The target is the glutamine amidotransferase type-1 domain of GMP synthase from Prochlorococcus marinus.

Target sequence: SILILDFGSQYSELIARRIRETNVFSLVVSNCISIEEINDINPKGIILSGGPNSVYEKNAPKCDEKIFNLGIPILGICYGMQLMVKELGGSVTSATKKAEYGRAPINIDQESELLSDVEDKSIMWMSHGDSINCLPDGFNKIAHTENTLHAAISNDRKKLFGVQFHPEVIHSEFGITVIKNFVYGISSCVAD

Starting minibinder: GREERDDKMEPMVWEHFLRAEALMKVANAFDASGDGENARRVIRLFQRMKKANDVEVREFLENN

Modelled complex:
Amino acid sequence: SILILDFGSQYSELIARRIRETNVFSLVVSNCISIEEINDINPKGIILSGGPNSVYEKNAPKCDEKIFNLGIPILGICYGMQLMVKELGGSVTSATKKAEYGRAPINIDQESELLSDVEDKSIMWMSHGDSINCLPDGFNKIAHTENTLHAAISNDRKKLFGVQFHPEVIHSEFGITVIKNFVYGISSCVAD
Amino acid sequence: GREERDDKMEPMVWEHFLRAEALMKVANAFDASGDGENARRVIRLFQRMKKANDVEVREFLENN
Repeated sequence: SILILDFGSQYSELIARRIRETNVFSLVVSNCISIEEINDINPKGIILSGGPNSVYEKNAPKCDEKIFNLGIPILGICYGMQLMVKELGGSVTSATKKAEYGRAPINIDQESELLSDVEDKSIMWMSHGDSINCLPDGFNKIAHTENTLHAAISNDRKKLFGVQFHPEVIHSEFGITVIKNFVYGISSCVAD
Repeated sequence: GREERDDKMEPMVWEHFLRAEALMKVANAFDASGDGENARRVIRLFQRMKKANDVEVREFLENN
């Protein structure tokens, strides 16, 4: 199963829908879920949803940072990626003029499990005002856009991945491929 | 059920994205032409619309 942590995004249920389309069970839970509850569920992978907040806002939604050391694969989407980066020692910045809303071609920077079979220059759907400034140790950039240096990132050793675009929306050309790569390739789920 | 809810939710989210894309294109055009004042006006409209869109989806999900 795939566990989806909801950070207040209108997209969490859409992520769940995309996972169901891969014939894999998923569960949407509060961002406040405890490590004990996660271990009881014993998910094969965790997705951190997007959300409307900046990671530096007062009362920005968070999760228990121990989640990143459980050995469970994690994919952070948009806000979820930014939260992961911030919590692991990187930085995020707000750049209103560098915001991306709409279609953007993705430039693949290197081979990765997450972007396997995703075509270079594929159109991805962006919806963000903040962007990653500095990556934490152990992370590599695996894709960028004209306006976003870190459109996709990976820490292959810890199985931690992030994307700035929204693979869960139909307008991301290879979005379902990214989701399948995480669900089946990285998280080793089996079809139910 | 859940599939029926999701069938209604997904077009709602798509429409929000289209509106957001349109406003940001207008703001970027004003900025590129040197009209910073109108660019900032459009960005403020975008921010209000984005907040209203989030509320709309949240209320839909709470009622379904």

Every structure and change in binding described here is a computed prediction, not a measurement.

Round 1. For binding to the target, is the E10D plus F46Y variant an upgrade or a downgrade?

Prediction: A downgrade from the starting design, which remains the running best. On the binder's first helix, E10 forms salt bridges with target R17 and R18 and touches target L14. On its second, F46 rests against target Y101. The variant has no reliable pose. Aspartate's shorter reach or tyrosine's added hydroxyl could be responsible.

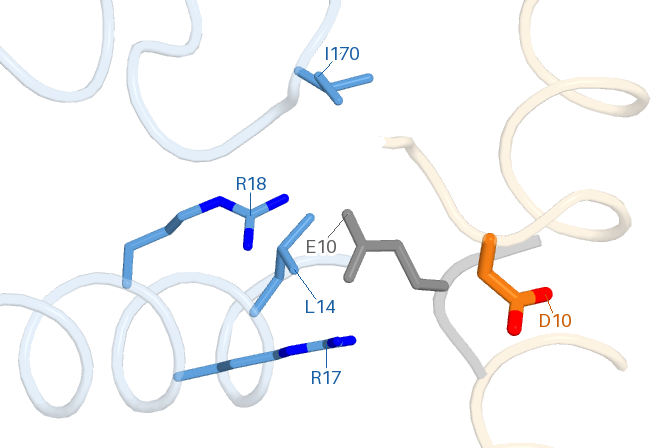
E10D beside target L14, R17, R18 and I170, with the old side chain gray, the new one orange and target residues blue. Dashes in these pictures mark polar contacts in a single prediction; the discussion ignores those that don't recur across predictions.

Round 2. Is there any binding benefit from D7Q?

Prediction: None; it is a liability. Binder D7, on the first helix, pairs with target R17. With neutral glutamine, the binder cannot be placed with confidence, suggesting that the negative charge matters.

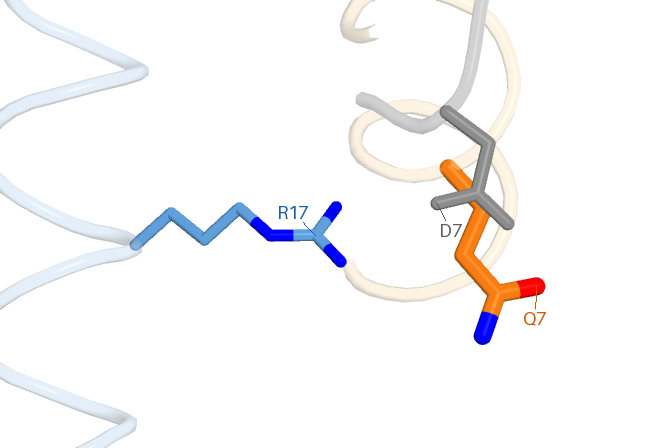
D7Q beside target R17.

Round 3. Does E21Y improve binding?

Prediction: No, it makes binding worse. Farther along the first helix, E21 lies against target G102 and forms a salt bridge with target R103. Tyrosine adds bulk and removes the charge, which may explain why no dependable pose emerges.

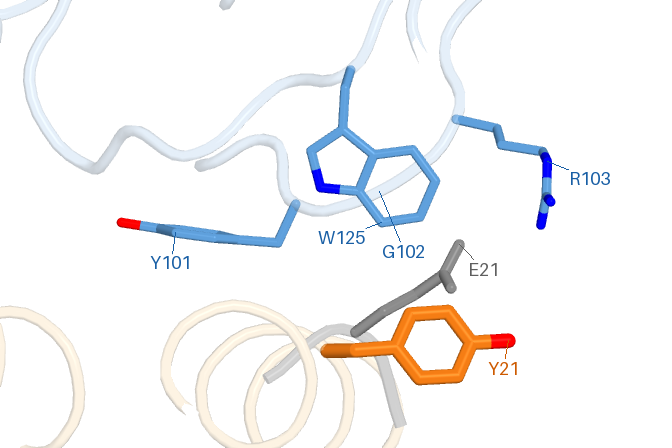
E21Y with target Y101, G102, R103 and W125.

Round 4. True or false: the R5H variant and the running best bind about equally?

Prediction: False; the variant binds worse. Binder R5, early in the first helix, makes a salt bridge with target E13. Histidine, shorter and mostly uncharged, is probably a poor substitute, and the variant's placement is uncertain.

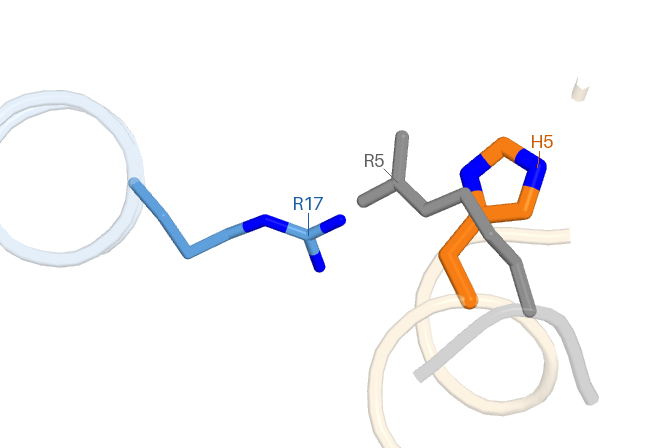
R5H near target R17, with the old binder laid onto the new pose.

Round 5. Would dropping the R5Y plus W14L variant mean missing a better binder?

Prediction: No, binding probably declines. These first-helix swaps remove the charge that pairs with target E13 and the broad ring that lies against target W125 and H171. No clear pose results, and their effects cannot be separated.

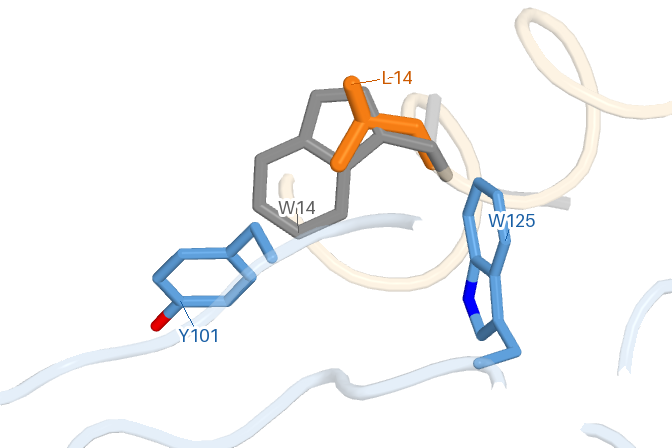
W14L near target Y101 and W125, with the old binder laid onto the new pose.

Round 6. Would R2Y with V13H make the binder better?

Prediction: No, it looks worse. On the first helix, R2 touches target R20 despite their like charges, while V13 nestles against target Q10 and Y11. The variant lacks a trustworthy pose. Polar histidine may fit valine's spot poorly, but either swap could be at fault.

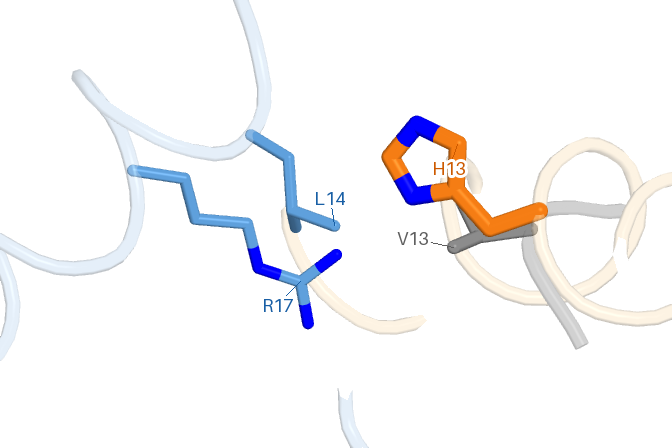
V13H near target L14 and R17, with the old binder laid onto the new pose.

Round 7. Is D6W with K50L an upgrade or a downgrade for binding?

Prediction: Neither; a sideways move, and it is not kept. On the first helix, W6 gives up aspartate's salt bridge to target R20, but replaces a like-charge approach to target E13 with a hydrogen bond and lies across target A16, R17 and R20. On the second, L50 touches target Y101 as lysine does. The pose shifts, and binder W14 trades target W125 for I170. Gains and losses may cancel.

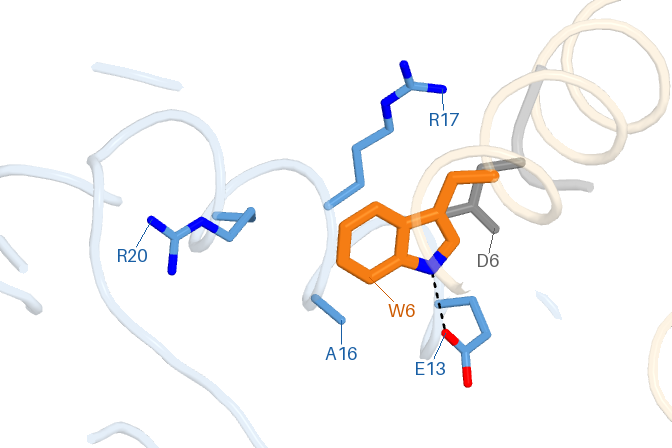
D6W with target E13, A16, R17 and R20.

Round 8. Does E3W bring any binding benefit?

Prediction: None; it harms binding. E3, near the start of the binder's first helix, has no consistent target partner, yet tryptophan there leaves the pose uncertain. The contacts do not explain this result.

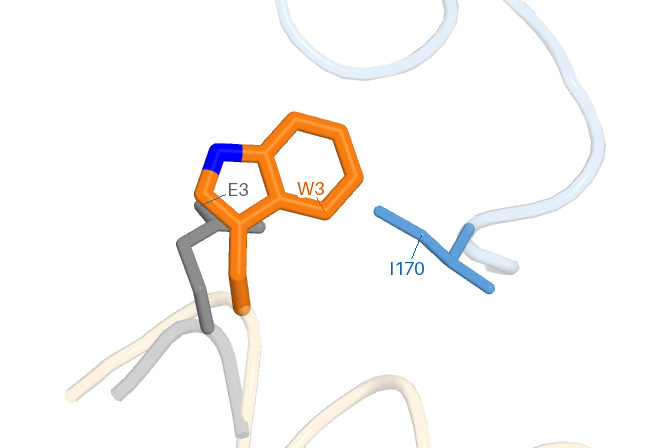
E3W near target I170, with the old binder laid onto the new pose.

Round 9. Does F17E improve binding?

Prediction: No, it weakens binding. Midway along the first helix, F17 sits among target Y11, W125, S127 and V169. Burying a charge in this largely nonpolar patch is likely costly, and the variant has no convincing placement.

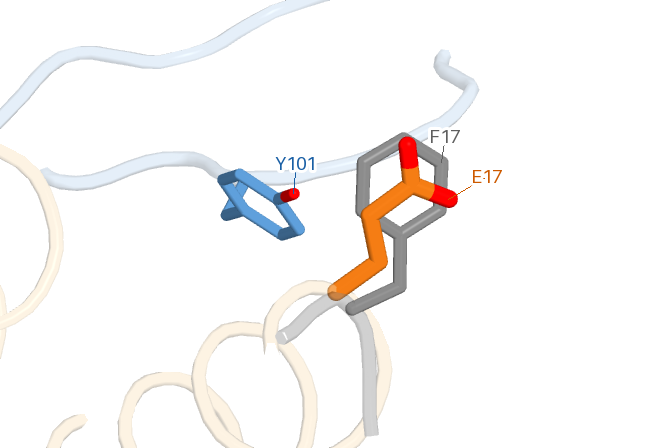
F17E near target Y101, with the old binder laid onto the new pose.

Round 10. True or false: the R40D variant binds about as well as the running best?

Prediction: False; it binds far better and becomes the running best. Neither side chain at this second-helix position contacts the target consistently. Elsewhere, binder W14, F17 and L18 gain contacts with target V169, H166 and W125, respectively. Reversing the charge may help the binder settle, though no direct contact explains the gain.

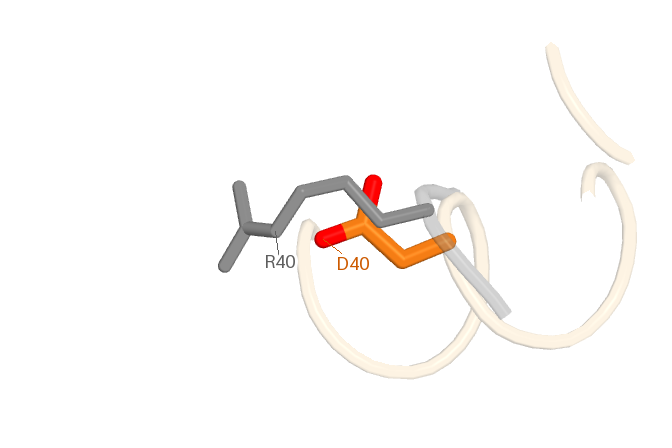
R40D, with no target residue close enough to be drawn.

Round 11. Would leaving out W14V mean missing a better binder?

Prediction: No, binding declines. Binder W14 spans target W125, V169 and H171, whereas valine only grazes H171. Binder F17 also loses contact with target H166. Valine seems too small to cover this surface.

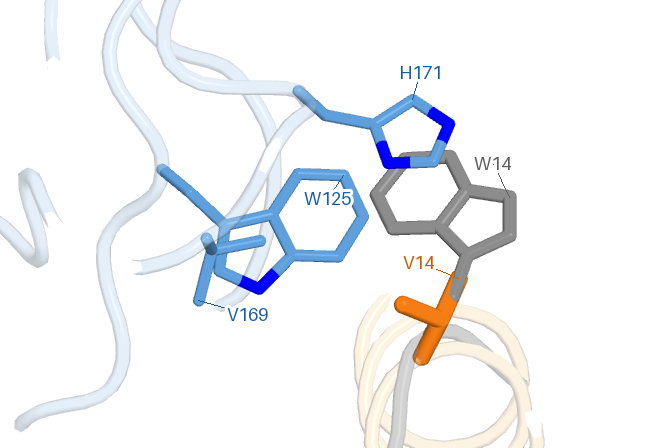
W14V with target W125, V169 and H171.

Round 12. Would D6W alone improve the running best?

Prediction: No, it looks worse. Tryptophan again exchanges the salt bridge with target R20 for broader packing and hydrogen bonding to target E13. Binder W14 loses target W125 and H171, which may outweigh the local gains. Since the design now carries R40D, the difference from round 7 cannot be assigned to K50L.

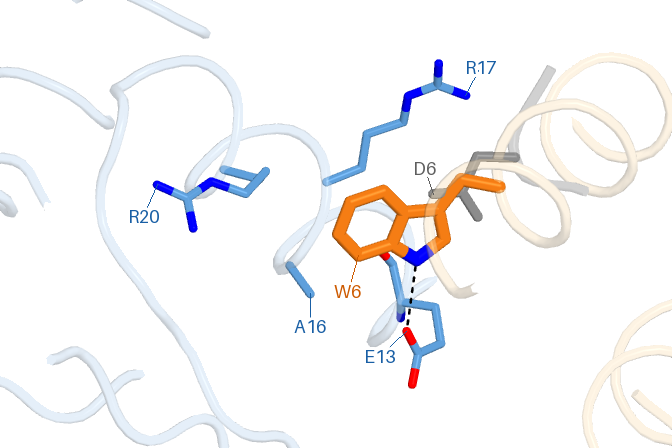
D6W beside target E13, A16, R17 and R20.

Round 13. For binding, is G36D with F46I an upgrade or a downgrade?

Prediction: A large upgrade, and both second-helix swaps join R40D in the running best. Position 36 has no lasting target contact before or after, and I46 meets target Y101 as phenylalanine does. Binder D40 gains a hydrogen bond to target T96, and binder R2 a salt bridge to target E13. Binder K50 trades a hydrogen bond with target Y101 for one with the backbone of target S127. Added negative charge or a smaller side chain may improve the fit, but neither swap can be credited alone.

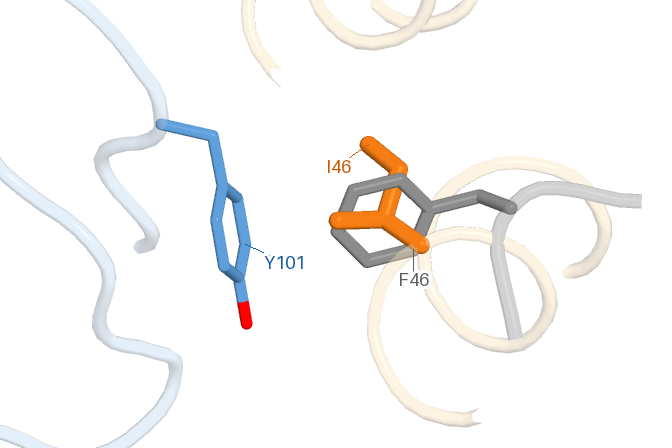
F46I beside target Y101.

Round 14. Is there any binding benefit from D31E?

Prediction: No benefit, no harm, so D31 stays. Late in the first helix, it forms a salt bridge with target K97, which glutamate merely brushes. Binder D36 pairs with that lysine instead, perhaps compensating.

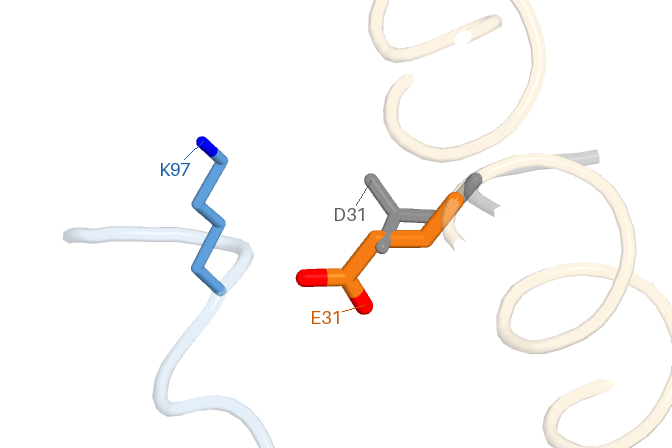
D31E beside target K97.

Round 15. Does M9S improve binding?

Prediction: No, it makes binding far worse. M9, on the first helix, lies against target E13 and L14. Small, polar serine presumably cannot replace that packing, and no reliable pose remains.

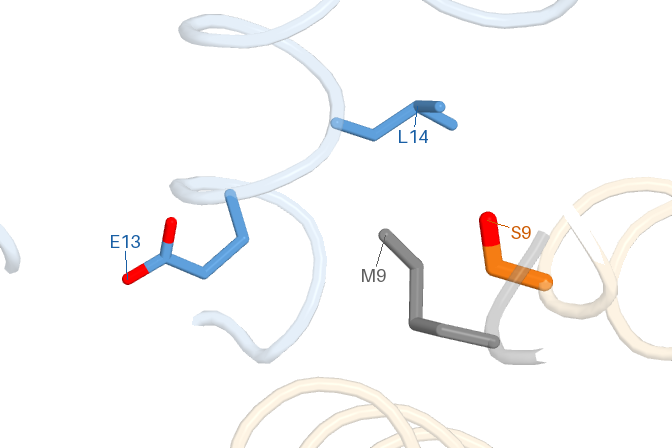
M9S with target E13 and L14.

Round 16. True or false: the W14Y variant and the running best bind about equally?

Prediction: False; the variant binds worse. Tyrosine touches and hydrogen bonds to target H171 but lacks tryptophan's contacts with target W125 and V169. Taken with the valine result, this suggests that the breadth of tryptophan's ring system matters.

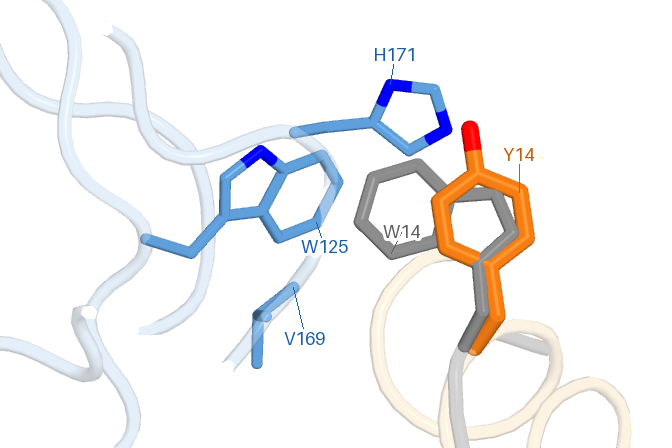
W14Y with target W125, V169 and H171.

Round 17. Would passing over R2E mean missing a better binder?

Prediction: No, it binds about the same, and R2 stays. Arginine pairs with target E13 while sitting near positive target R20. Glutamate reverses the arrangement, so each appears to offset an attraction with a repulsion.

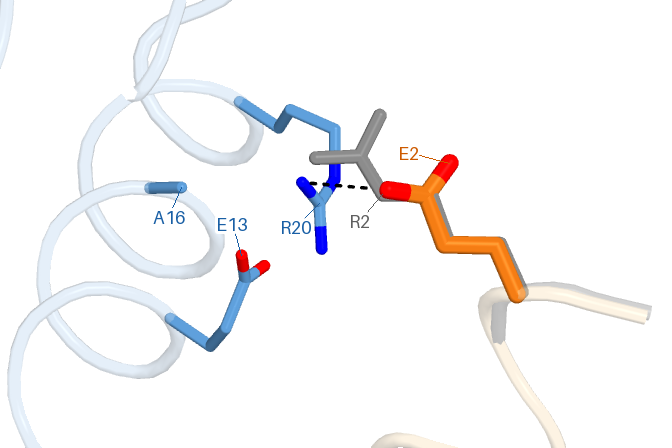
R2E with target E13, A16 and R20.

Round 18. Would D54S make the binder better?

Prediction: Yes, it looks better, and the swap is kept. On the second helix, D54 touches target Q10 and hydrogen bonds to its backbone. Serine bonds to that glutamine's side chain and touches target P52, while binder D36 gains a salt bridge with target K97. A small, neutral polar group may suit this spot better.

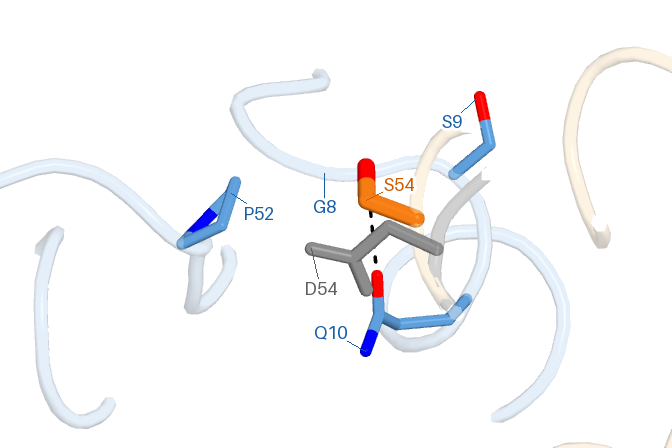
D54S with target G8, S9, Q10 and P52.

The overall best design carries G36D, R40D, F46I and D54S. It is predicted to bind far better than the start, through a confidently modelled interface.

Final sequence: GREERDDKMEPMVWEHFLRAEALMKVANAFDASGDDENADRVIRLIQRMKKANSVEVREFLENN

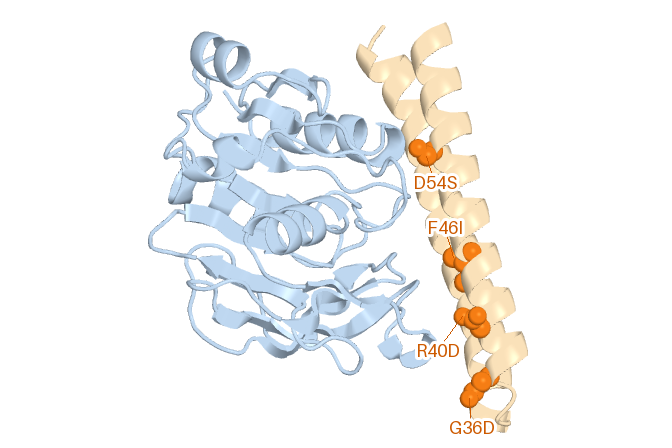
The final complex, with the target pale blue, the binder pale orange and side chains that differ from the start as orange spheres.

On the binder's first helix, the predictions favor large nonpolar side chains: M9 against target E13, W14 across target W125, V169 and H171, and F17 among target Y11, W125 and their neighbors. Around these they favor complementary charges, with R5 facing target E13, D6 facing target R20, D7 facing target R17, E10 facing target R17 and R18, and E21 facing target R103. Binder position 2 tolerates either charge.

On the second helix, the favored combination has aspartates at 36 and 40 near target K97 and T96, isoleucine at 46 against target Y101, and serine at 54 beside target Q10 and P52, although the swaps at 36 and 46 are supported only as a pair. The predictions argue against shrinking binder M9 or W14, putting a negative charge at position 17, or giving up the salt bridges at positions 5, 7 and 21.